# Mutating a nanobody against an Acinetobacter fimbrial adhesion protein

The target was the fimbrial-type adhesion domain-containing protein from Acinetobacter.

Target sequence, possibly a single domain: MRNITQYILSIVVIFYVSNLSTTYAVDNKLEVVNLTLSGNITEKTCGVLNTEQDKKIELGTIRLGKGMFKGDRSPRVQIPFAVSSCPANGLVTITFTGTNDTVDNQLLAIDNVPKKAKNIAIEISDIDKKRVVLGQKSVPIKADANGNASLIFYANYFVTKDEAEPGVGNAKMQFSVQYE

Starting nanobody, numbered sequentially rather than by an antibody scheme: EVQLLESGGGEVQPGGSLRLSCAASGFTVSDSIMSWYRQAPGKQREWVSTIANGGSTLYAESVKGRFTISRDNAKNTLYLQMSSLRAEDTAVYYCAKLVIYRTPDGKYYEEKYYWGQGTLVTVKP

Co-folded model of the target and the binder:
């Protein structure tokens, strides 16, 4: 929600500008970040439906508003999963794993590369937009009588310290689906 | 009252194409998690594709690259464009609305499906 009217960079930074008649200086701040969240299914039993071993989630180029402060979030991008062949009415969870952010260890660290963005990490949340802690099982979903379930999560950029800086925001994580 | 009405099924030769439609009433398709399922004779109903209320799509591996789920918000209609059809795609196809809710005690999520009556797709041998 916050991103679009305020909107973002390098890009924008990109060239829109052509028309703002000066309304906005390049707000520049910018944050034009290519966020690629890659993950793979590490558990192929009950009942992850045949997805690619590497599932790429593109968060796109995201504009972080000028003056971003700790706790600010980019818009959420959905991550859907489908499972089948679980025991009927069984409880299914997913766990997301990867390198923990050094400032907020519940979050996924972005890749440590030249020109990486600073003071930001990747947050995962559930369908109610409540944080899913990296490394911990999600709130379960009950599979239906046919052993099917849908799991919907979100990923977004999270500012871990005041004054986030734009840059490359790619990250990698893995996920596994468990039956309980 | 939630209603889902599928159409567009029929007979087709292998390699052919069909477009299934699901006209919805009683709710807004773009605010909902919508899915296609199919059931071949003698088999369990299986998931084909989902479009989440944010527009993200997911496909069963057996149809990825051949089927496309979409919606027309102005017509409140869900679609499944099927191409490169194979004999194993023969089934009754069902449109579904999915509601995911957290139980009152907060311990887990449950799903409720609202189903259409289905439309038959036959791919001739």
């Amino acid at each position: 929600m916050r991103n679009i009217t305020q909107y973002i960079l390098s890009i924008v930074v990109i060239f829109y500008v052509s028309n703002l008649s000066t309304t906005y200086a390049v707000d520049n701040k910018l944050e034009v970040v290519n966020l690629t969240l890659s993950g793979n299914i590490t558990e192929k039993t009950c009942g992850v439906l045949n997805t690619e071993q590497d599932k790429k989630i593109e968060l796109g180029t995201i504009r972080l508003g000028k003056g971003m402060f700790k706790g600010d979030r980019s818009p959420r991008v959905q991550i859907p999963f489908a499972v089948s062949s679980c025991p009927a009415n069984g409880l299914v969870t997913i766990t997301f794993t990867g390198t923990n952010d050094t400032v907020d260890n519940q979050l996924l660290a972005i890749d440590n590369v030249p020109k990486k963005a600073k003071n930001i990490a990747i947050e995962i949340s559930d369908i109610d937009k409540k944080r899913v802690v990296l490394g911990q099982k999600s709130v379960p979903i009950k599979a239906d009588a046919n052993g099917n379930a849908s799991l919907i999560f979100y990923a977004n950029y999270f500012v871990t310290k005041d004054e986030a800086e734009p840059g490359v925001g790619n990250a990698k994580m893995q996920f596994s689906v468990q039956y309980e | 009252e939630v209603q889902l009405l599928e159409s567009g099924g029929g007979e087709v030769q292998p390699g052919g194409s069909l477009r299934l439609s699901c006209a919805a009433s009683g709710f807004t398709v773009s605010d909902s998690i919508m899915s296609w399922y199919r059931q071949a004779p003698g088999k369990q109903r299986e998931w084909v594709s989902t479009i989440a209320n944010g527009g993200s799509t997911l496909y069963a591996e057996s149809v990825k690259g051949r089927f496309t789920i979409s919606r027309d918000n102005a017509k409140n209609t869900l679609y499944l464009q099927m191409s490169s059809l194979r004999a194993e795609d023969t089934a009754v196809y069902y449109c579904a609305k999915l509601v995911i809710y957290r139980t009152p005690d907060g311990k887990y999520y449950e799903e409720k499906y609202y189903w259409g009556q289905g439309t038959l797709v036959t791919v001739k041998p």

All structures and outcomes here are computed predictions, plausible but untested by experiment.

## 1. I100F

The nanobody's Ile100, in CDR3, rested against target Ile127 and Ser150. With I100F, the candidate scored below the parent, here the starting design. The ring kept both contacts and also reached target Ile141 and Ile152, so the contacts alone did not explain the loss. A rigid aromatic may have fitted this hydrophobic patch less comfortably.

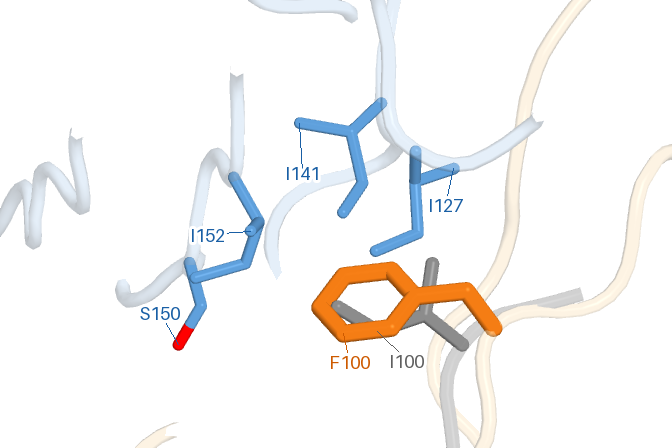
I100F, with the old side chain in gray, the new one in orange, and target Ile127, Ile141, Ser150 and Ile152 in blue. Each close-up shows one of several predicted models, with close polar atoms joined by dashes; the text follows the consensus of the predictions, so the two can differ.

## 2. A52Q and T57M

A52Q and T57M changed CDR2, where Ala52 grazed target Gln78 and Ile152 and Thr57 made no consistent contact. The pair scored far below the parent, and the nanobody could not be placed reliably on the target. Glutamine may have been too long for the space around position 52, but neither mutation was tested alone.

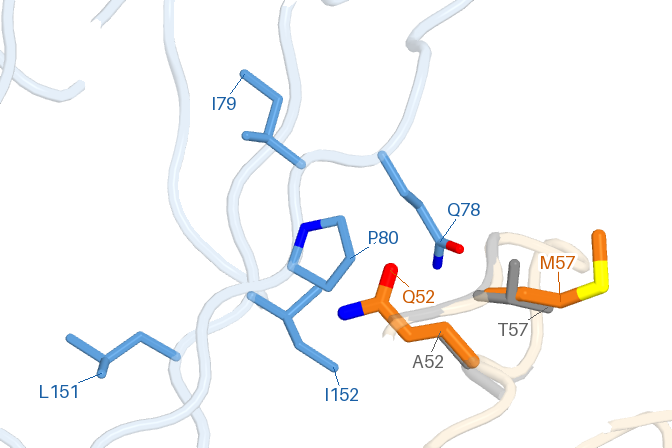
A52Q and T57M overlaid on the parent's pose, near target Gln78, Pro80 and Ile152.

## 3. N53T and R102Y

N53T replaced a CDR2 asparagine that hydrogen-bonded to target Gln78. R102Y replaced a CDR3 arginine that lay against target Val139, near the like charge of Lys130. This candidate was expected to be a much weaker binder than the parent. No dependable binding mode emerged, and this result alone could not separate the two mutations.

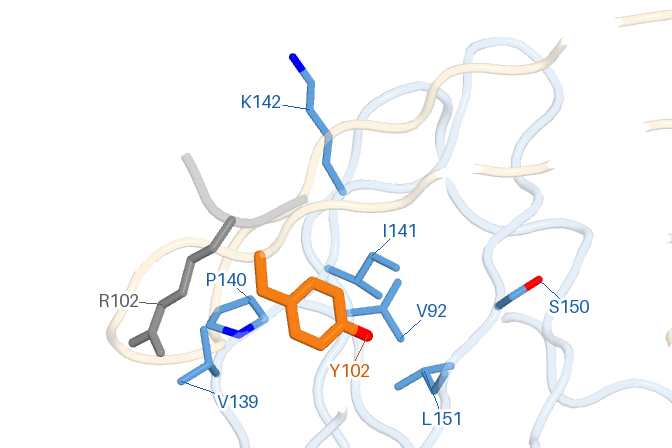
R102Y in the double mutant, overlaid on the parent's pose, with target Val139, Pro140 and Ile141.

## 4. R102Y

R102Y was next made alone, again removing the arginine beside target Val139 and Lys130. It scored far below the parent, with no convincing placement on the target. Tyrosine was therefore sufficient for a large loss, leaving the effect of N53T unknown. Any relief of charge repulsion was presumably outweighed by the difficulty of accommodating the ring.

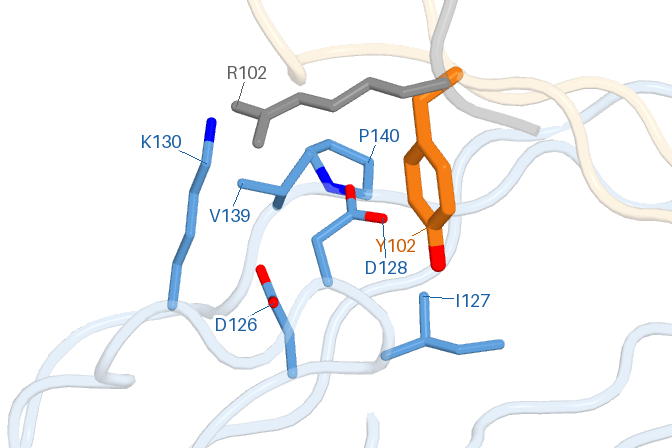
R102Y overlaid on the parent's pose, near target Asp128, Lys130 and Val139.

## 5. A52F and L58Y

A52F and L58Y put two aromatics into CDR2, where Ala52 had brushed target Gln78 and Ile152 and Leu58 had covered target Pro80 and Phe81. The prediction was for a much weaker binder than the parent. The complex was too uncertain to assign contacts, though crowding by one or both rings seemed plausible.

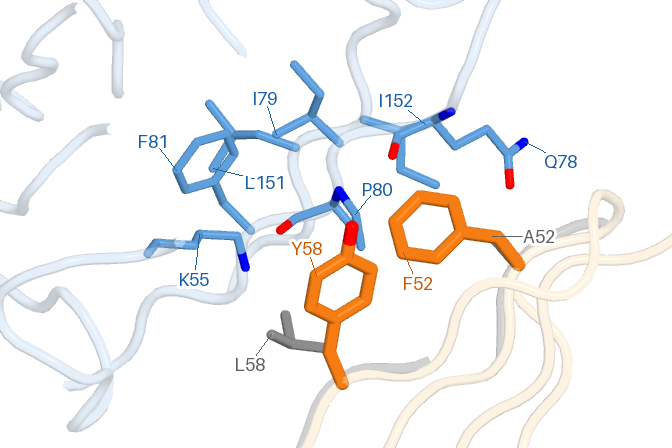
A52F and L58Y overlaid on the parent's pose, with target Gln78, Pro80, Phe81 and Ile152.

## 6. I33T

In CDR1, Ile33 leaned on target Ile152. The I33T candidate scored below the parent. Threonine still touched that residue, but it offered less nonpolar surface and brought in a hydroxyl, which probably made it a poorer partner for an aliphatic side chain.

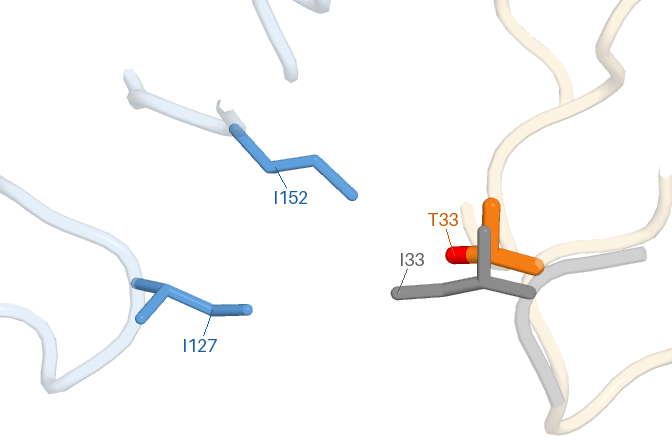
I33T beside target Ile127 and Ile152.

## 7. A52V and L58I

A52V enlarged the alanine that skimmed target Gln78 and Ile152, while L58I moved the branch point of the side chain on target Pro80 and Phe81. The candidate scored above the parent and replaced it, carrying both mutations forward.

The nanobody's Val52 now sat against target Gln78 and Pro80, and its Ile58 reached target Ala82 while keeping leucine's contacts. Compact, branched side chains probably filled the space along this strand without crowding it, although neither mutation could be credited separately.

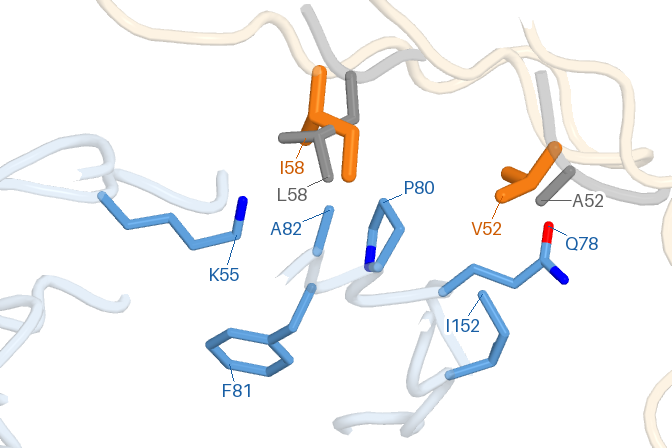
A52V and L58I with target Gln78, Pro80, Phe81 and Ala82.

## 8. I33F and Y109E

I33F enlarged the CDR1 residue near target Ile152, and Y109E replaced a well-connected CDR3 tyrosine. Tyr109 had hydrogen-bonded to target Asp126 and Asp128, nestled against Ile127, Val139 and Ile141, and paired its backbone with Pro140 and Lys142.

The result scored far below the parent and had no trustworthy docked structure. Putting a carboxylate beside two aspartates while giving up the ring was a likely cause, but the nanobody's Phe33 may also have contributed.

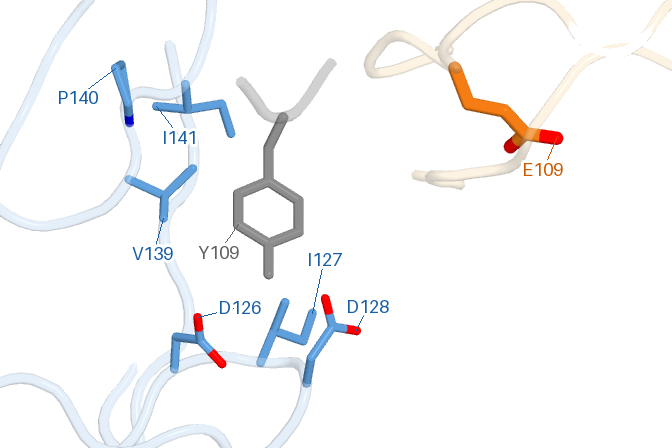
Y109E overlaid on the parent's pose, near target Asp126, Ile127, Asp128 and Ile141.

## 9. E111Q

E111Q neutralized a CDR3 glutamate close to target Asp144. Glu111 had lain against target Ile141, Ala149 and Ser150 and hydrogen-bonded to the Ser150 backbone. This candidate was expected to be a stronger binder and became the parent, now carrying A52V, L58I and E111Q.

Gln111 hydrogen-bonded to the target backbone at Lys142 and Asn148 as well as Ser150. Elsewhere, the nanobody's Tyr113 gained a hydrogen bond to target Asp144, and its Ile100 reached target Ile141. The amide probably helped both by removing repulsion and by donating hydrogen bonds, which a carboxylate cannot do.

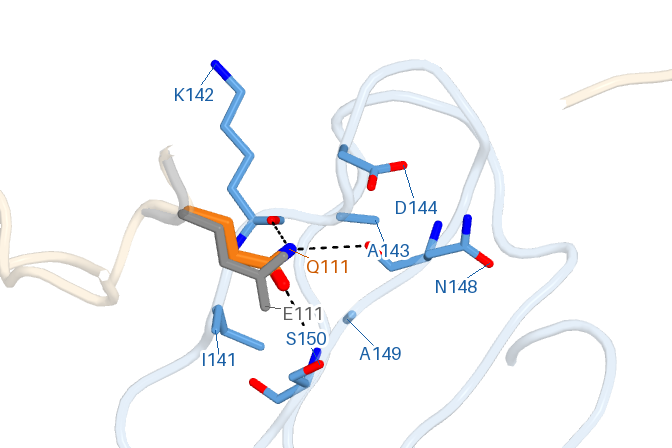
E111Q among target Lys142, Asp144, Asn148 and Ser150.

## 10. V52T and E110Y

V52T added polarity to the contact with target Gln78 and Pro80, and E110Y replaced a CDR3 glutamate that only just reached target Lys142. Together they scored about level with the parent and were not kept. Thr52 hydrogen-bonded to target Gln78 and stayed on Pro80. Tyr110 grazed target Ile141, a contact that the nanobody's Ile100 lost. Small gains and losses may have cancelled.

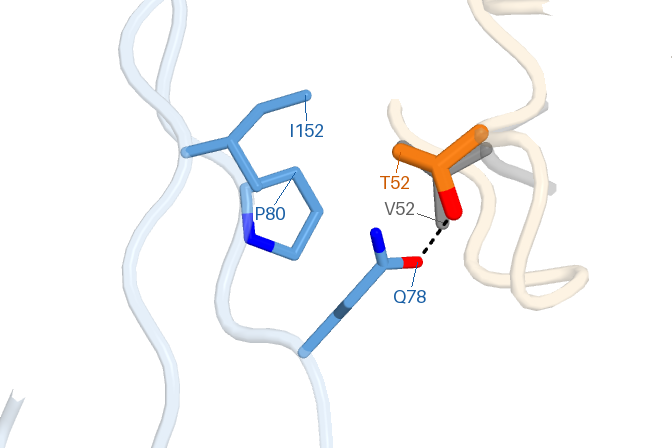
V52T beside target Gln78, Pro80 and Ile152.

## 11. R102V

R102V shortened and neutralized the side chain next to target Val139 and Lys130. Predicted binding was essentially unchanged, and the parent stayed. Val102 made only a glancing contact with target Asp128. Arginine thus seemed dispensable, suggesting that tyrosine had suffered from its bulk or shape, albeit in an earlier parent.

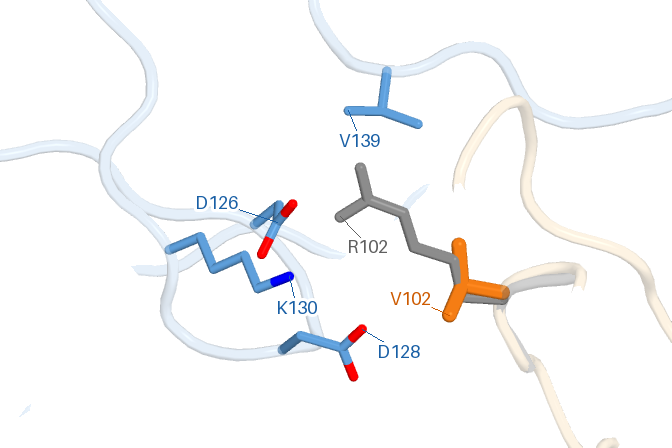
R102V near target Asp128, Lys130 and Val139.

## 12. I33L and Y109F

I33L reshaped a side chain now lightly touching target Ile127 and Ile152, while Y109F removed the hydroxyl that bonded to target Asp126 and Asp128. The candidate scored on a par with the parent and was set aside.

Leu33 settled against target Ile152, and Phe109 preserved the ring contacts and backbone pairing. The nanobody's Gln44 and Arg45 picked up target Asn146, and its Arg102 formed a salt bridge with target Asp126. The hydroxyl appeared expendable, though these gains may have masked a cost.

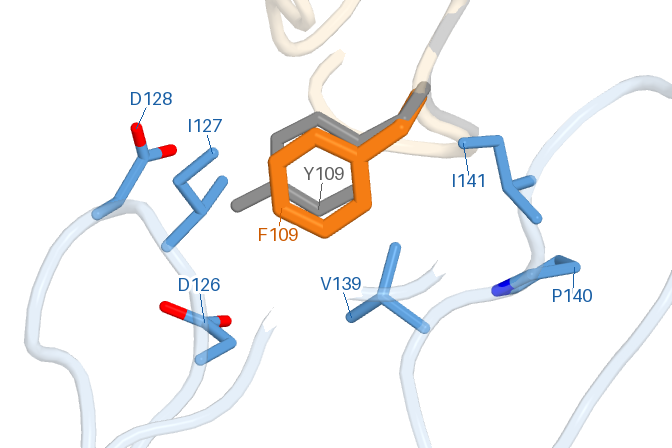
Y109F with target Asp126, Asp128, Val139 and Ile141.

## 13. I58F and I100T

I58F enlarged the residue on target Pro80 and Phe81, and I100T shrank the one on target Ile127, Ile141 and Ser150. A much weaker binder than the parent was predicted.

Phe58 kept its partners and touched target Ala82, while Thr100 retained only target Ile127. Despite some new contacts elsewhere, the nanobody's Trp47 lost target Ala82, its Val52 lost target Gln78, and its Lys64 lost a salt bridge to target Glu52. The ring may have displaced its neighbours, threonine may have left the hydrophobic patch underfilled, or both.

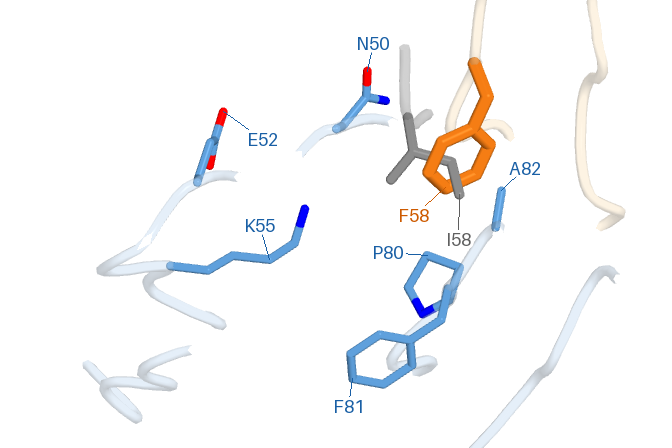
I58F near target Glu52, Pro80, Phe81 and Ala82.

## 14. Y59W

Tyr59 in CDR2 made only marginal contact with target Asn50. Y59W scored much like the parent and was not retained. Tryptophan lay against target Thr51 and hydrogen-bonded to it, but such a peripheral bond may have offered little advantage over one to water.

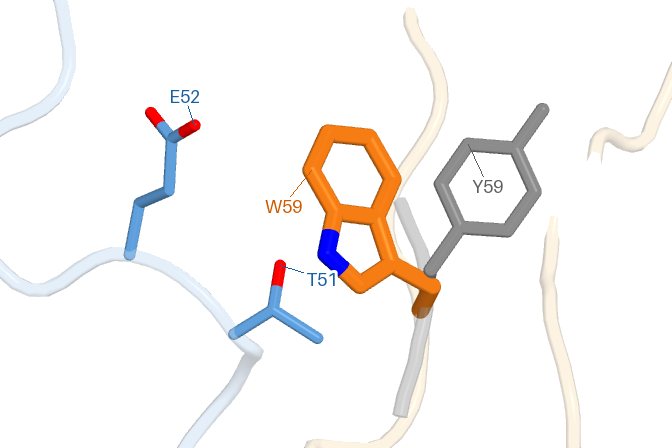
Y59W beside target Thr51 and Glu52.

## 15. Y108W

Y108W widened the CDR3 ring resting on target Leu91, Pro140 and Lys142. The candidate was expected to bind about as well as the parent, which remained in place. Trp108 covered the same residues, and the nanobody's Glu110 gained a salt bridge to target Lys142 without evident benefit. Tyrosine apparently already supplied enough aromatic surface.

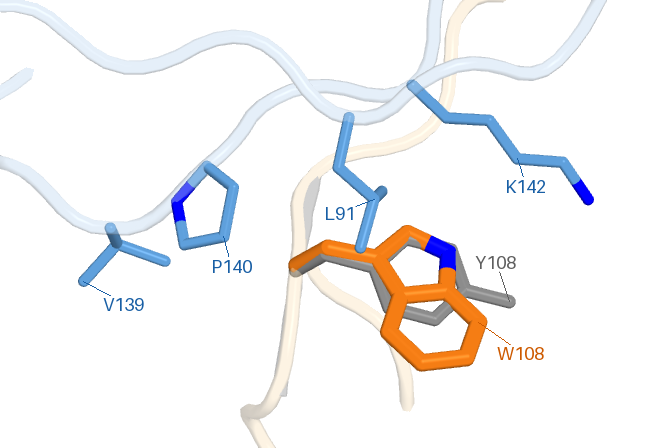
Y108W with target Leu91, Pro140 and Lys142.

## 16. I100M

I100M substituted a flexible chain for the isoleucine contacting target Ile127, Ile141 and Ser150. It scored neither clearly above nor below the parent and was not adopted.

Met100 kept only target Ile141. The nanobody's Glu110 gained a salt bridge to target Lys142, and the backbone of its Asn53 bonded to target Gln78 in place of the earlier CDR2 hydrogen bonds. Being hydrophobic and pliable may have let methionine fit where phenylalanine had struggled.

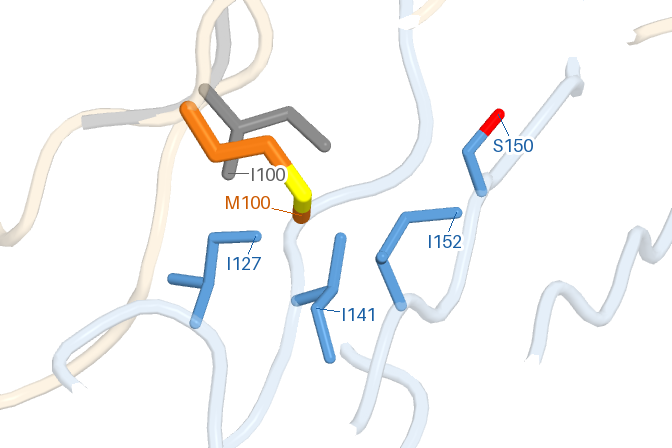
I100M among target Ile127, Ile141, Ser150 and Ile152.

## 17. Y59F

Y59F removed the hydroxyl from the CDR2 tyrosine that brushed target Asn50. Expected binding hardly moved, so the parent was kept. Phe59 only skimmed target Leu49 and Asn50, consistent with a position that contributed little. The nanobody's Arg102 also no longer sat close to target Lys130, with no apparent gain.

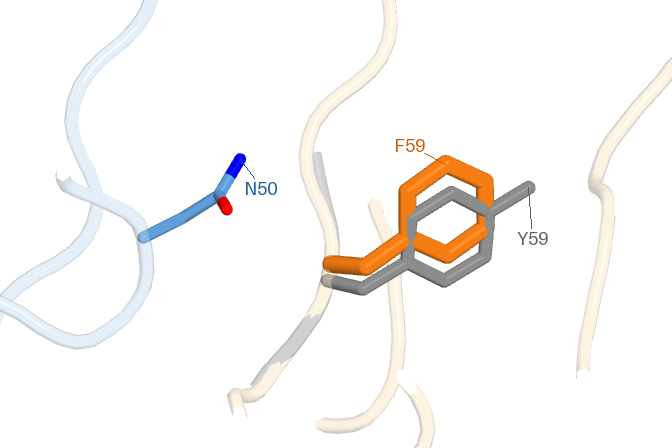
Y59F beside target Asn50.

## The best design and what the target favored

The best design was candidate 9, carrying A52V, L58I and E111Q. It scored far above the starting nanobody, and its interface was predicted with confidence.

Final sequence: EVQLLESGGGEVQPGGSLRLSCAASGFTVSDSIMSWYRQAPGKQREWVSTIVNGGSTIYAESVKGRFTISRDNAKNTLYLQMSSLRAEDTAVYYCAKLVIYRTPDGKYYEQKYYWGQGTLVTVKP

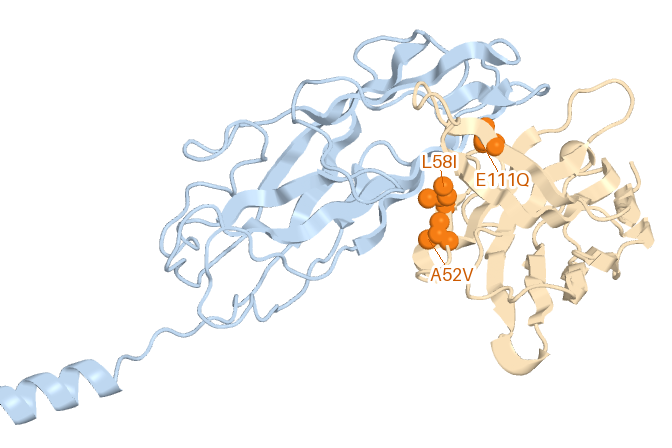
The final complex, with the target in pale blue, the nanobody in pale orange, and the side chains changed by A52V, L58I and E111Q as orange spheres.

Along the target strand from Gln78 to Ala82, the predictions favored compact, branched CDR2 side chains: valine or perhaps threonine at 52, with isoleucine at 58. The nanobody's Asn53 and Gly54 supplied hydrogen bonds to target Gln78, with framework support from Trp47 and Lys64. Near target Ile152, an aliphatic residue suited nanobody position 33.

In CDR3, they favored a nonaromatic hydrophobic residue at 100 and aromatics at 108 and 109, with 109 pairing its backbone with target Pro140 and Lys142. A neutral amide at nanobody position 111 suited the target backbone near Asp144 and gave the only improvement traceable to a single mutation.

The predictions argued against glutamate at nanobody position 111, phenylalanine at 100, tyrosine at 102 and threonine at 33. Large residues at 52, aromatics at 33 or 58, threonine at 100 and glutamate at 109 were also suspect, though seen only in paired mutations. Overall, the modelled interface rewarded matching shape and charge more reliably than extra contacts.